# Mutating a minibinder against a Lewinellaceae 5'(3')-deoxyribonucleotidase

Our target was the 5'(3')-deoxyribonucleotidase from Lewinellaceae.

Target sequence: MRIIIDMDEVLADNFPSFYREAKERFGIDVGPEDHRGRKVYDLPGLAEVRNVLYEKGHFRNLPVIENAVEVVRELYVHYEVYIVTTATEFRYSFLDKYEWLEEHFPFIHHSRIVFCGDKSIVHGDFMIDDKAKNLDTFSGTGLLFTSSPNLDEKRYHRVNNWLEVRDYFRRQRAERTAEMA

Starting binder: MDDAEEERRIVVRNLVEQIRLALEDPDSPDERAERTFRAFVPVVIEHYGDDELADRLYRAYRALLEER

This is the structural model for those sequences.
């Protein structure tokens, strides 16, 4: 069984960079509470915060989301795992994301990394993504990974953190084994 | 050991596939293969609590190294 894993807001946390830019450039304090159901750069006066995504080095230096490495390693042992990330808008993101994955997820072979613009061509059994639009076009089971912009989404099975992802797939393996017995 | 053998076969197959990809890579094949094996073993020991699966993984890894 194949698991498709998003990178941004699933493995890598962009939000501290956006909050820093809002504060340093525009003098606006932003936290998770301020953009529930919204992107940071959709807030008044913050449209230009999106420009950090175009910067060389932005994606190279992002914090890893809590427990992601340990749980992805467990999934990698039991499933065919692919990292699929939309990167083509941000020309400096390819090397940044490649090197970031090599540092934090060194067990993932580079043939299991997909840089794309449109995820609708991606096929698998499960997708873990923070964006409903990517789950809408996926032919398998979609898991919505909680982030502040998606808090109003109701259509998908929600996982709030990597421990909930772990528990979901431990149950899936138990059910898979029981059906084969 | 019960009817969980199919899940163990999936884990062994996944290791074999990943070690083969690593060994076929012209860039640091032995280092990539070792990183893969070292990622699998701790998870297998913790999840199954079973030295037999860890030994099966080790034998599969060694066999692939001997082939190339």
């Amino acid at each position: 069984m194949r698991i498709i894993i998003d990178m941004d807001e699933v493995l890598a946390d962009n939000f501290p960079s956006f909050y820093r830019e809002a504060k340093e450039r525009f003098g606006i304090d932003v936290g998770p509470e301020d953009h529930r159901g919204r992107k940071v750069y959709d807030l008044p006066g913050l449209a230009e915060v999106r420009n950090v995504l175009y910067e060389k080095g932005h994606f190279r230096n992002l914090p890893v989301i809590e427990n992601a490495v340990e749980v992805v390693r467990e999934l990698y042992v039991h499933y065919e795992v692919y990292i699929v990330t939309t990167a083509t808008e941000f020309r400096y993101s390819f090397l940044d994301k490649y090197e970031w994955l090599e540092e934090h997820f060194p067990f993932i072979h580079h043939s299991r990394i997909v840089f794309c613009g449109d995820k609708s061509i991606v096929h698998g059994d499960f997708m873990i993504d923070d964006k409903a639009k990517n789950l809408d076009t996926f032919s398998g089971t979609g898991l919505l990974f909680t982030s502040s912009p998606n808090l109003d989404e109701k259509r998908y099975h929600r996982v709030n953190n990597w421990l909930e992802v772990r528990d979901y797939f431990r149950r899936q393996r138990a059910e898979r084994t029981a059906e084969m017995a | 050991m019960d009817d969980a053998e199919e899940e163990r076969r999936i884990v062994v197959r996944n290791l074999v596939e990943q070690i083969r990809l690593a060994l076929e890579d012209p860039d640091s094949p032995d280092e990539r293969a070792e990183r893969t094996f070292r990622a699998f073993v701790p998870v297998v020991i913790e999840h199954y609590g079973d030295d037999e699966l860890a030994d099966r993984l080790y034998r599969a890894y060694r066999a692939l190294l001997e082939e190339r």

The structures and effects you'll hear about were computed, not measured, and real binding may differ.

## Leucine 21 to lysine

For leucine 21 to lysine, the model predicted severely impaired binding, so the starting design remained our baseline. Leu21, in the binder's first helix, had rested against target His109. With lysine, no reliable pose emerged, perhaps because a charge suited that spot poorly.

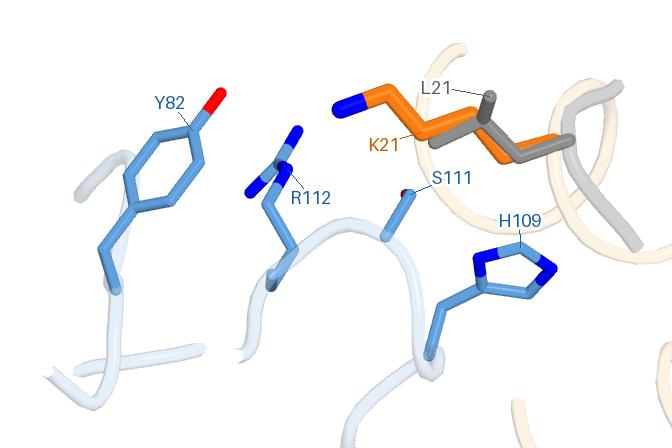
Leucine 21 to lysine, overlaid on the earlier pose near target His109, Ser111 and Arg112, with the old side chain gray, the new orange and the target blue. These views use one predicted model apiece and draw its polar contacts as dashes; the description keeps to bonds found in a majority of the models.

## Valine 11 to tyrosine, alanine 39 to methionine

With valine 11 to tyrosine and alanine 39 to methionine, the expected grip became far looser. Val11 had touched target Val77, while Ala39, in the second helix, had met target Arg73 and Phe107. The model could not confidently place this variant; either larger side chain might have crowded the interface.

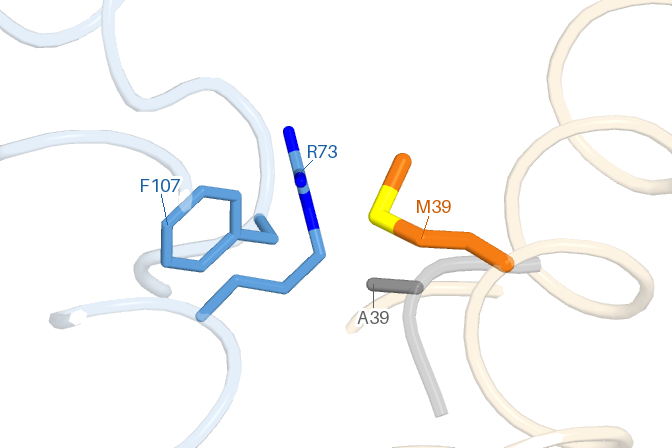
Alanine 39 to methionine, with target Arg73 and Phe107.

## Isoleucine 10 to glutamate

Isoleucine 10 to glutamate yielded a binder predicted to hold much less firmly than the baseline. This first-helix isoleucine had only grazed target His78 and Arg176, so its contacts hardly explained why the pose became uncertain.

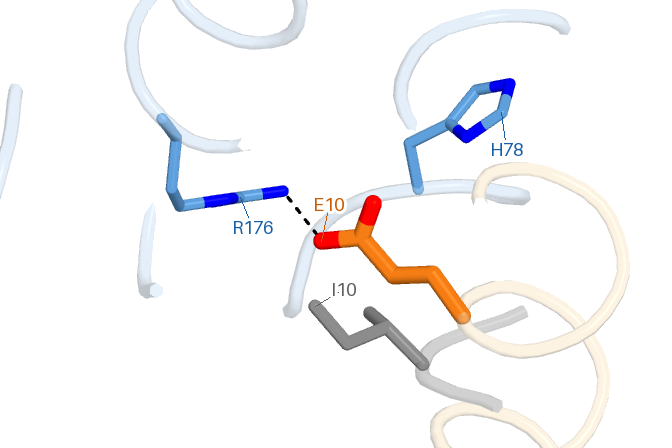
Isoleucine 10 to glutamate, with target His78 and Arg176.

## Alanine 22 to leucine

The computed outcome of alanine 22 to leucine was a large loss. Ala22, late in the first helix, had just brushed target His109. Leucine gave no dependable pose, possibly for lack of room.

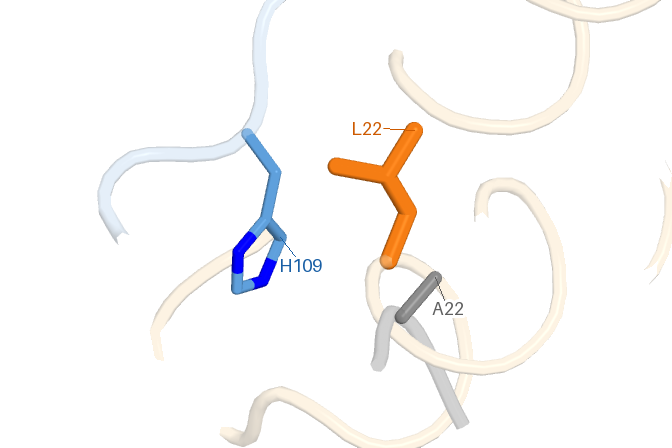
Alanine 22 to leucine, beside target His109.

## Valine 11 to isoleucine

For valine 11 to isoleucine, the model predicted improved binding, giving us a new baseline. Isoleucine kept valine's contact with target Val77 and also reached His78, to which binder Glu7 and Asn14 gained hydrogen bonds. One extra carbon apparently filled the space better.

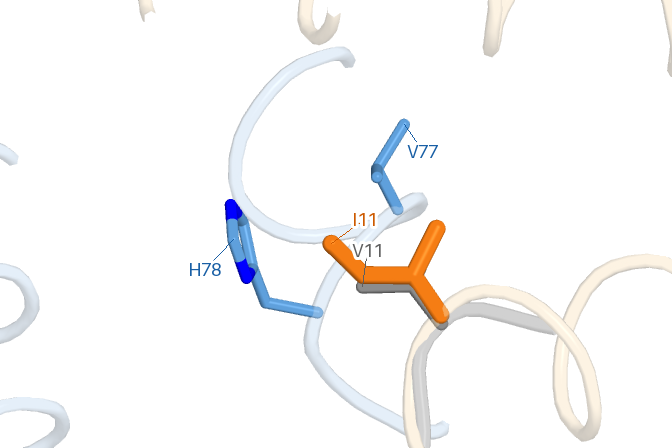
Valine 11 to isoleucine, with target Val77 and His78.

## Aspartate 3 to leucine, isoleucine 10 to asparagine

With aspartate 3 to leucine and isoleucine 10 to asparagine, the expected grip became far tighter, and both entered the baseline. In the binder's opening loop, position 3 traded packing on target Thr177 for a glancing touch on His78. Position 10, by then leaning on target Arg176, instead hydrogen-bonded to the His78 backbone. An amide suits an exposed backbone group, but we couldn't divide the credit between these mutations.

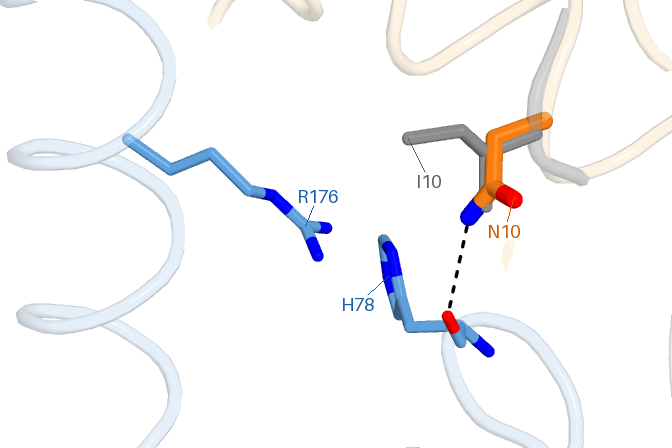
Isoleucine 10 to asparagine, with target His78 and Arg176.

## Tyrosine 48 to asparagine

Tyrosine 48 to asparagine yielded a binder predicted to hold about as firmly, and the baseline stayed. Tyr48, in the second helix, had hydrogen-bonded to target His78 and Arg173. Asparagine made no lasting contact, and binder Val43 and His47 lost interactions with target Glu74. The contacts didn't explain this tolerance.

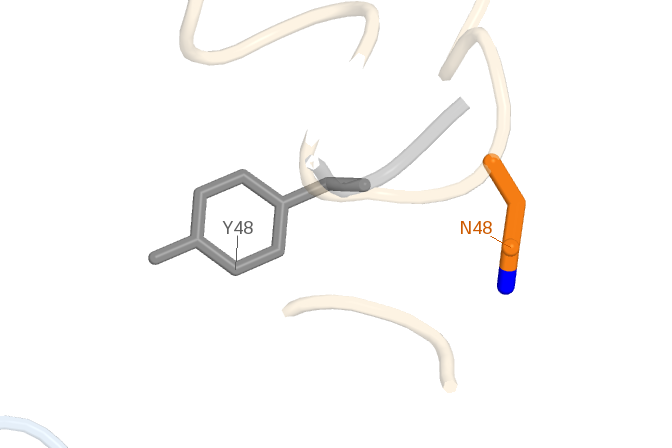
Tyrosine 48 to asparagine, with the old binder overlaid on the new pose and no target residue near enough to draw.

## Alanine 4 to asparagine

The computed outcome of alanine 4 to asparagine was a loss. In the opening loop, Ala4 had nestled against target Thr177, which asparagine scarcely reached. A small nonpolar group probably fitted better.

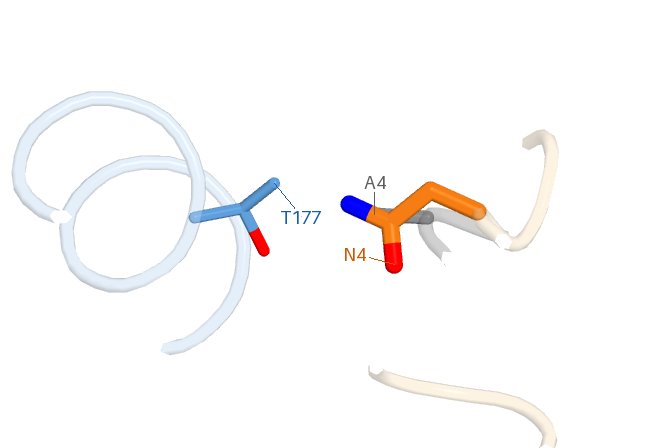
Alanine 4 to asparagine, beside target Thr177.

## Arginine 32 to phenylalanine, tyrosine 48 to aspartate

For arginine 32 to phenylalanine with tyrosine 48 to aspartate, the model predicted greatly impaired binding. Arg32, in the second helix, had skimmed target His109 and His110, while Tyr48 had engaged His78 and Arg173. No trustworthy pose remained, and either mutation could have been responsible.

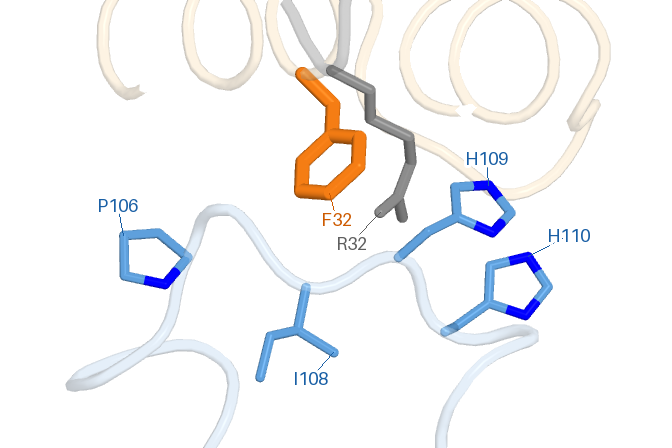
Arginine 32 to phenylalanine, with target Pro106, Ile108, His109 and His110.

## Arginine 32 to alanine

With arginine 32 to alanine, the expected grip became far looser. Arginine's light touch on the target histidines vanished. Notice what else went: binder Glu17's salt bridge to target Arg112, and binder Asp25's hydrogen bond to His109. Arg32 may have supported this region indirectly.

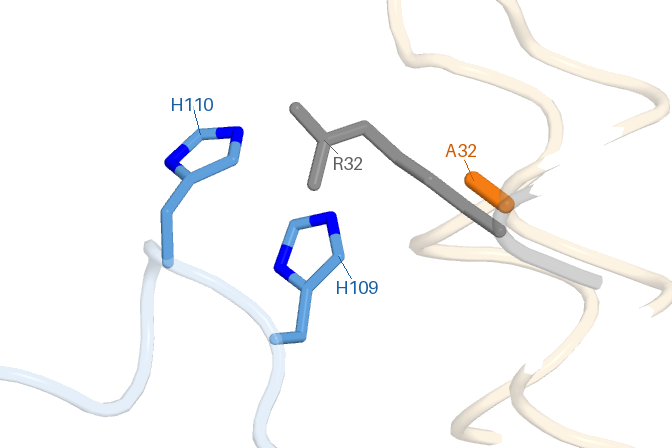
Arginine 32 to alanine, with target His109 and His110.

## Proline 42 to arginine

Proline 42 to arginine yielded a binder predicted to hold more firmly, and it became the baseline. Proline had made no persistent contact, whereas arginine lay against target Arg73. Both are positive, but arginines can stack, and removing proline may have steadied the second helix. The gain came although binder Leu21 left target Arg112 and binder Ala39 left Tyr76.

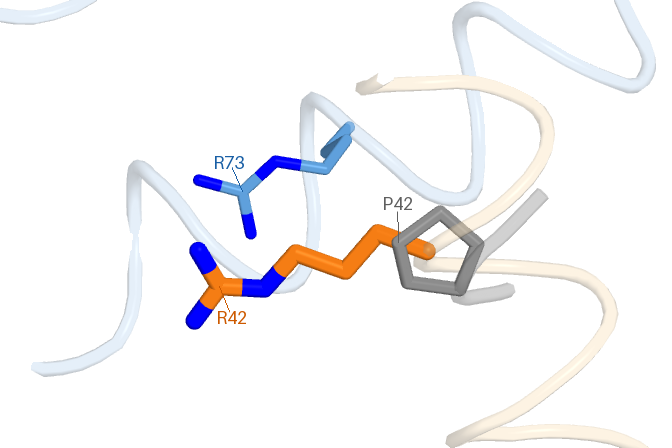
Proline 42 to arginine, beside target Arg73.

## Isoleucine 11 to phenylalanine

The computed outcome of isoleucine 11 to phenylalanine was a large loss. The ring still met target Val77 and His78, but binder Glu7 lost its hold on His78 and its salt bridge to Arg176. Recall the earlier variant containing tyrosine here: an aromatic ring was probably too bulky.

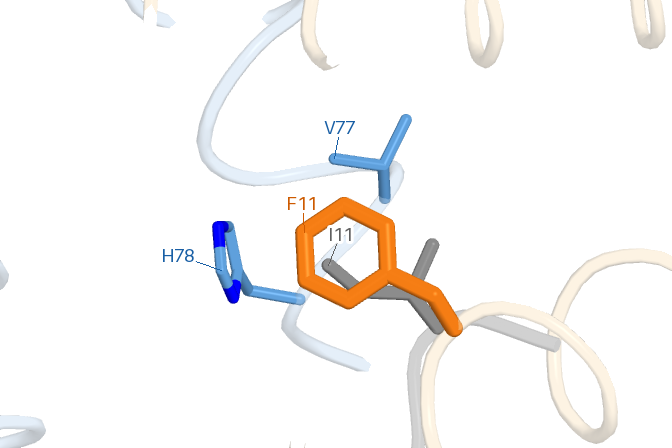
Isoleucine 11 to phenylalanine, with target Val77 and His78.

## Alanine 4 to phenylalanine, glutamate 7 to tyrosine

For alanine 4 to phenylalanine with glutamate 7 to tyrosine, the model predicted severely impaired binding. Position 4 lost its by-then faint touch on target Thr177. Tyr7 still packed against target His78, but without glutamate's hydrogen bond, Arg173 contact or Arg176 salt bridge. Binder Asn10's backbone bond to the target also disappeared. Losing the acid plausibly mattered, though it was never tested alone.

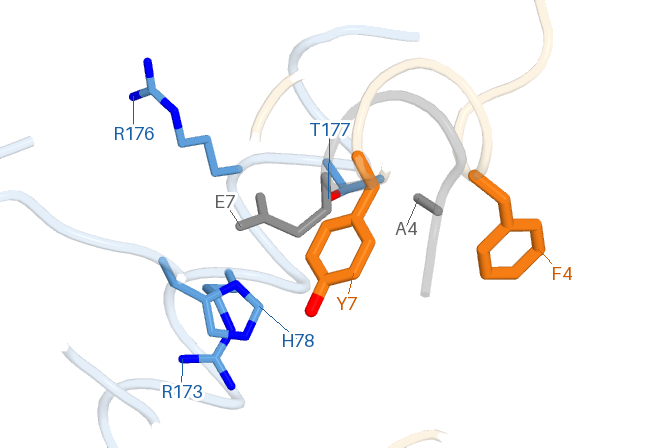
Alanine 4 to phenylalanine and glutamate 7 to tyrosine, with target His78, Arg173, Arg176 and Thr177.

## Leucine 21 to histidine

With leucine 21 to histidine, the expected grip loosened. Histidine kept the contact with target His109 and added a hydrogen bond to Ser111, but binder Glu17 lost its salt bridge to Arg112. As with lysine, a more polar residue seemed a poorer fit.

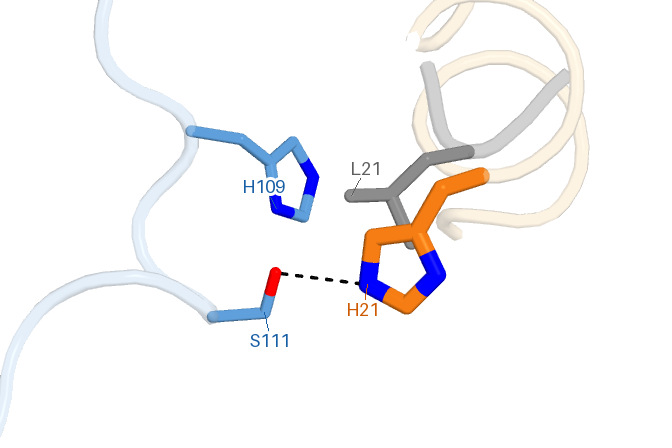
Leucine 21 to histidine, with target His109 and Ser111.

## Leucine 3 to isoleucine

Leucine 3 to isoleucine yielded a binder predicted to hold about as firmly, so we kept leucine. It had only grazed target His78, and isoleucine made no regular contact, suggesting little depended on that touch.

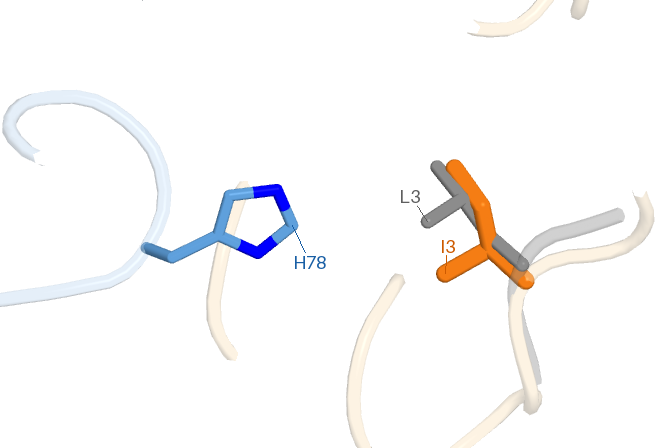
Leucine 3 to isoleucine, near target His78.

## Leucine 21 to isoleucine, arginine 35 to tryptophan

The computed outcome of leucine 21 to isoleucine with arginine 35 to tryptophan was a large loss. Ile21 left target His109 and barely reached Glu80. In the second helix, Trp35 extended arginine's contact with target Pro106 to Ile108 and His109, while the Glu17 bridge to target Arg112 broke. The ring may have displaced its neighbors, but isoleucine's different branching could also have hurt.

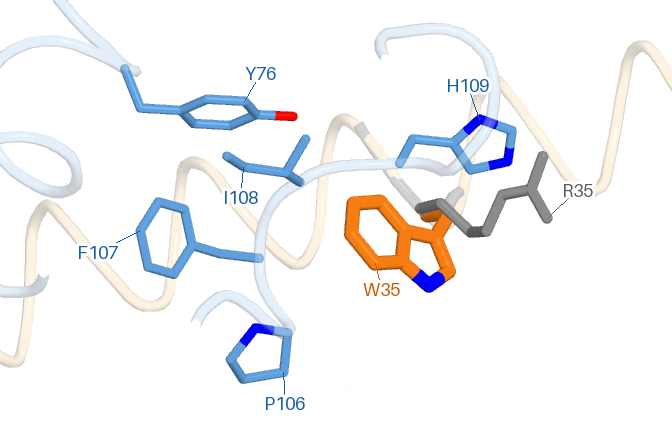
Arginine 35 to tryptophan, with the old binder overlaid on the new pose near target Pro106, Ile108 and His109.

## Glutamate 17 to valine, tyrosine 48 to leucine

For glutamate 17 to valine with tyrosine 48 to leucine, the model predicted greatly impaired binding. In the first helix, valine could not keep Glu17's salt bridge to target Arg112. Leu48 still touched target His78 but lacked tyrosine's hydrogen bonds. Since asparagine had been tolerated at 48, suspicion fell on position 17, without proof.

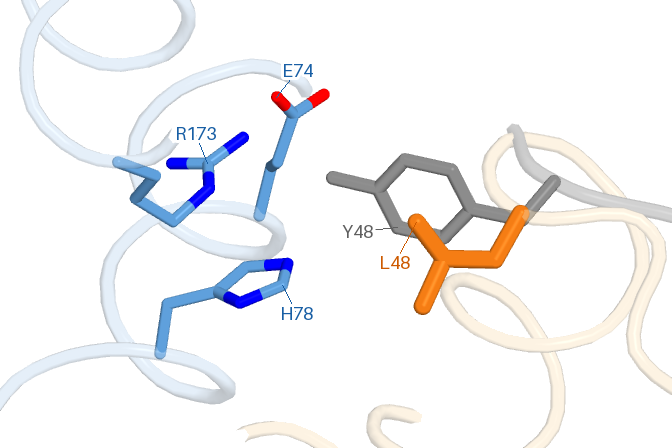
Tyrosine 48 to leucine, with target Glu74, His78 and Arg173.

## What the target wanted

The best design combined aspartate 3 to leucine, isoleucine 10 to asparagine, valine 11 to isoleucine and proline 42 to arginine. It was predicted to bind far better than the start, with a confidently modelled interface.

Final binder: MDLAEEERRNIVRNLVEQIRLALEDPDSPDERAERTFRAFVRVVIEHYGDDELADRLYRAYRALLEER

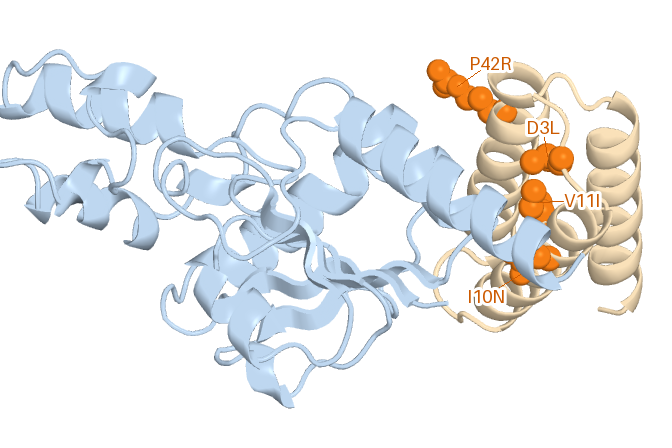
The final complex, with the target pale blue, the binder pale orange and the mutated side chains as orange spheres.

So what did the predictions favor? Around target Val77 and His78, they favored a medium, branched hydrophobe at binder position 11 and, in company with Leu3, asparagine at 10. The best design also kept acids at 7 and 17, paired with target Arg176 and Arg112.

Near target His109, the model preferred binder Leu21, a small residue at 22 and arginine at 32. Beside target Arg73, it preferred arginine to proline at 42. Binder Asn14, Gln18 and Asp25 supplied hydrogen bonds, and Phe40 and Val43 nonpolar packing, though none was mutated. Position 3 tolerated isoleucine, and 48 tolerated asparagine.

The predictions argued against aromatic bulk at 11, glutamate at 10, asparagine at 4, and lysine or histidine at 21. They also discouraged trading the Glu7 or Glu17 salt bridges for extra contacts elsewhere.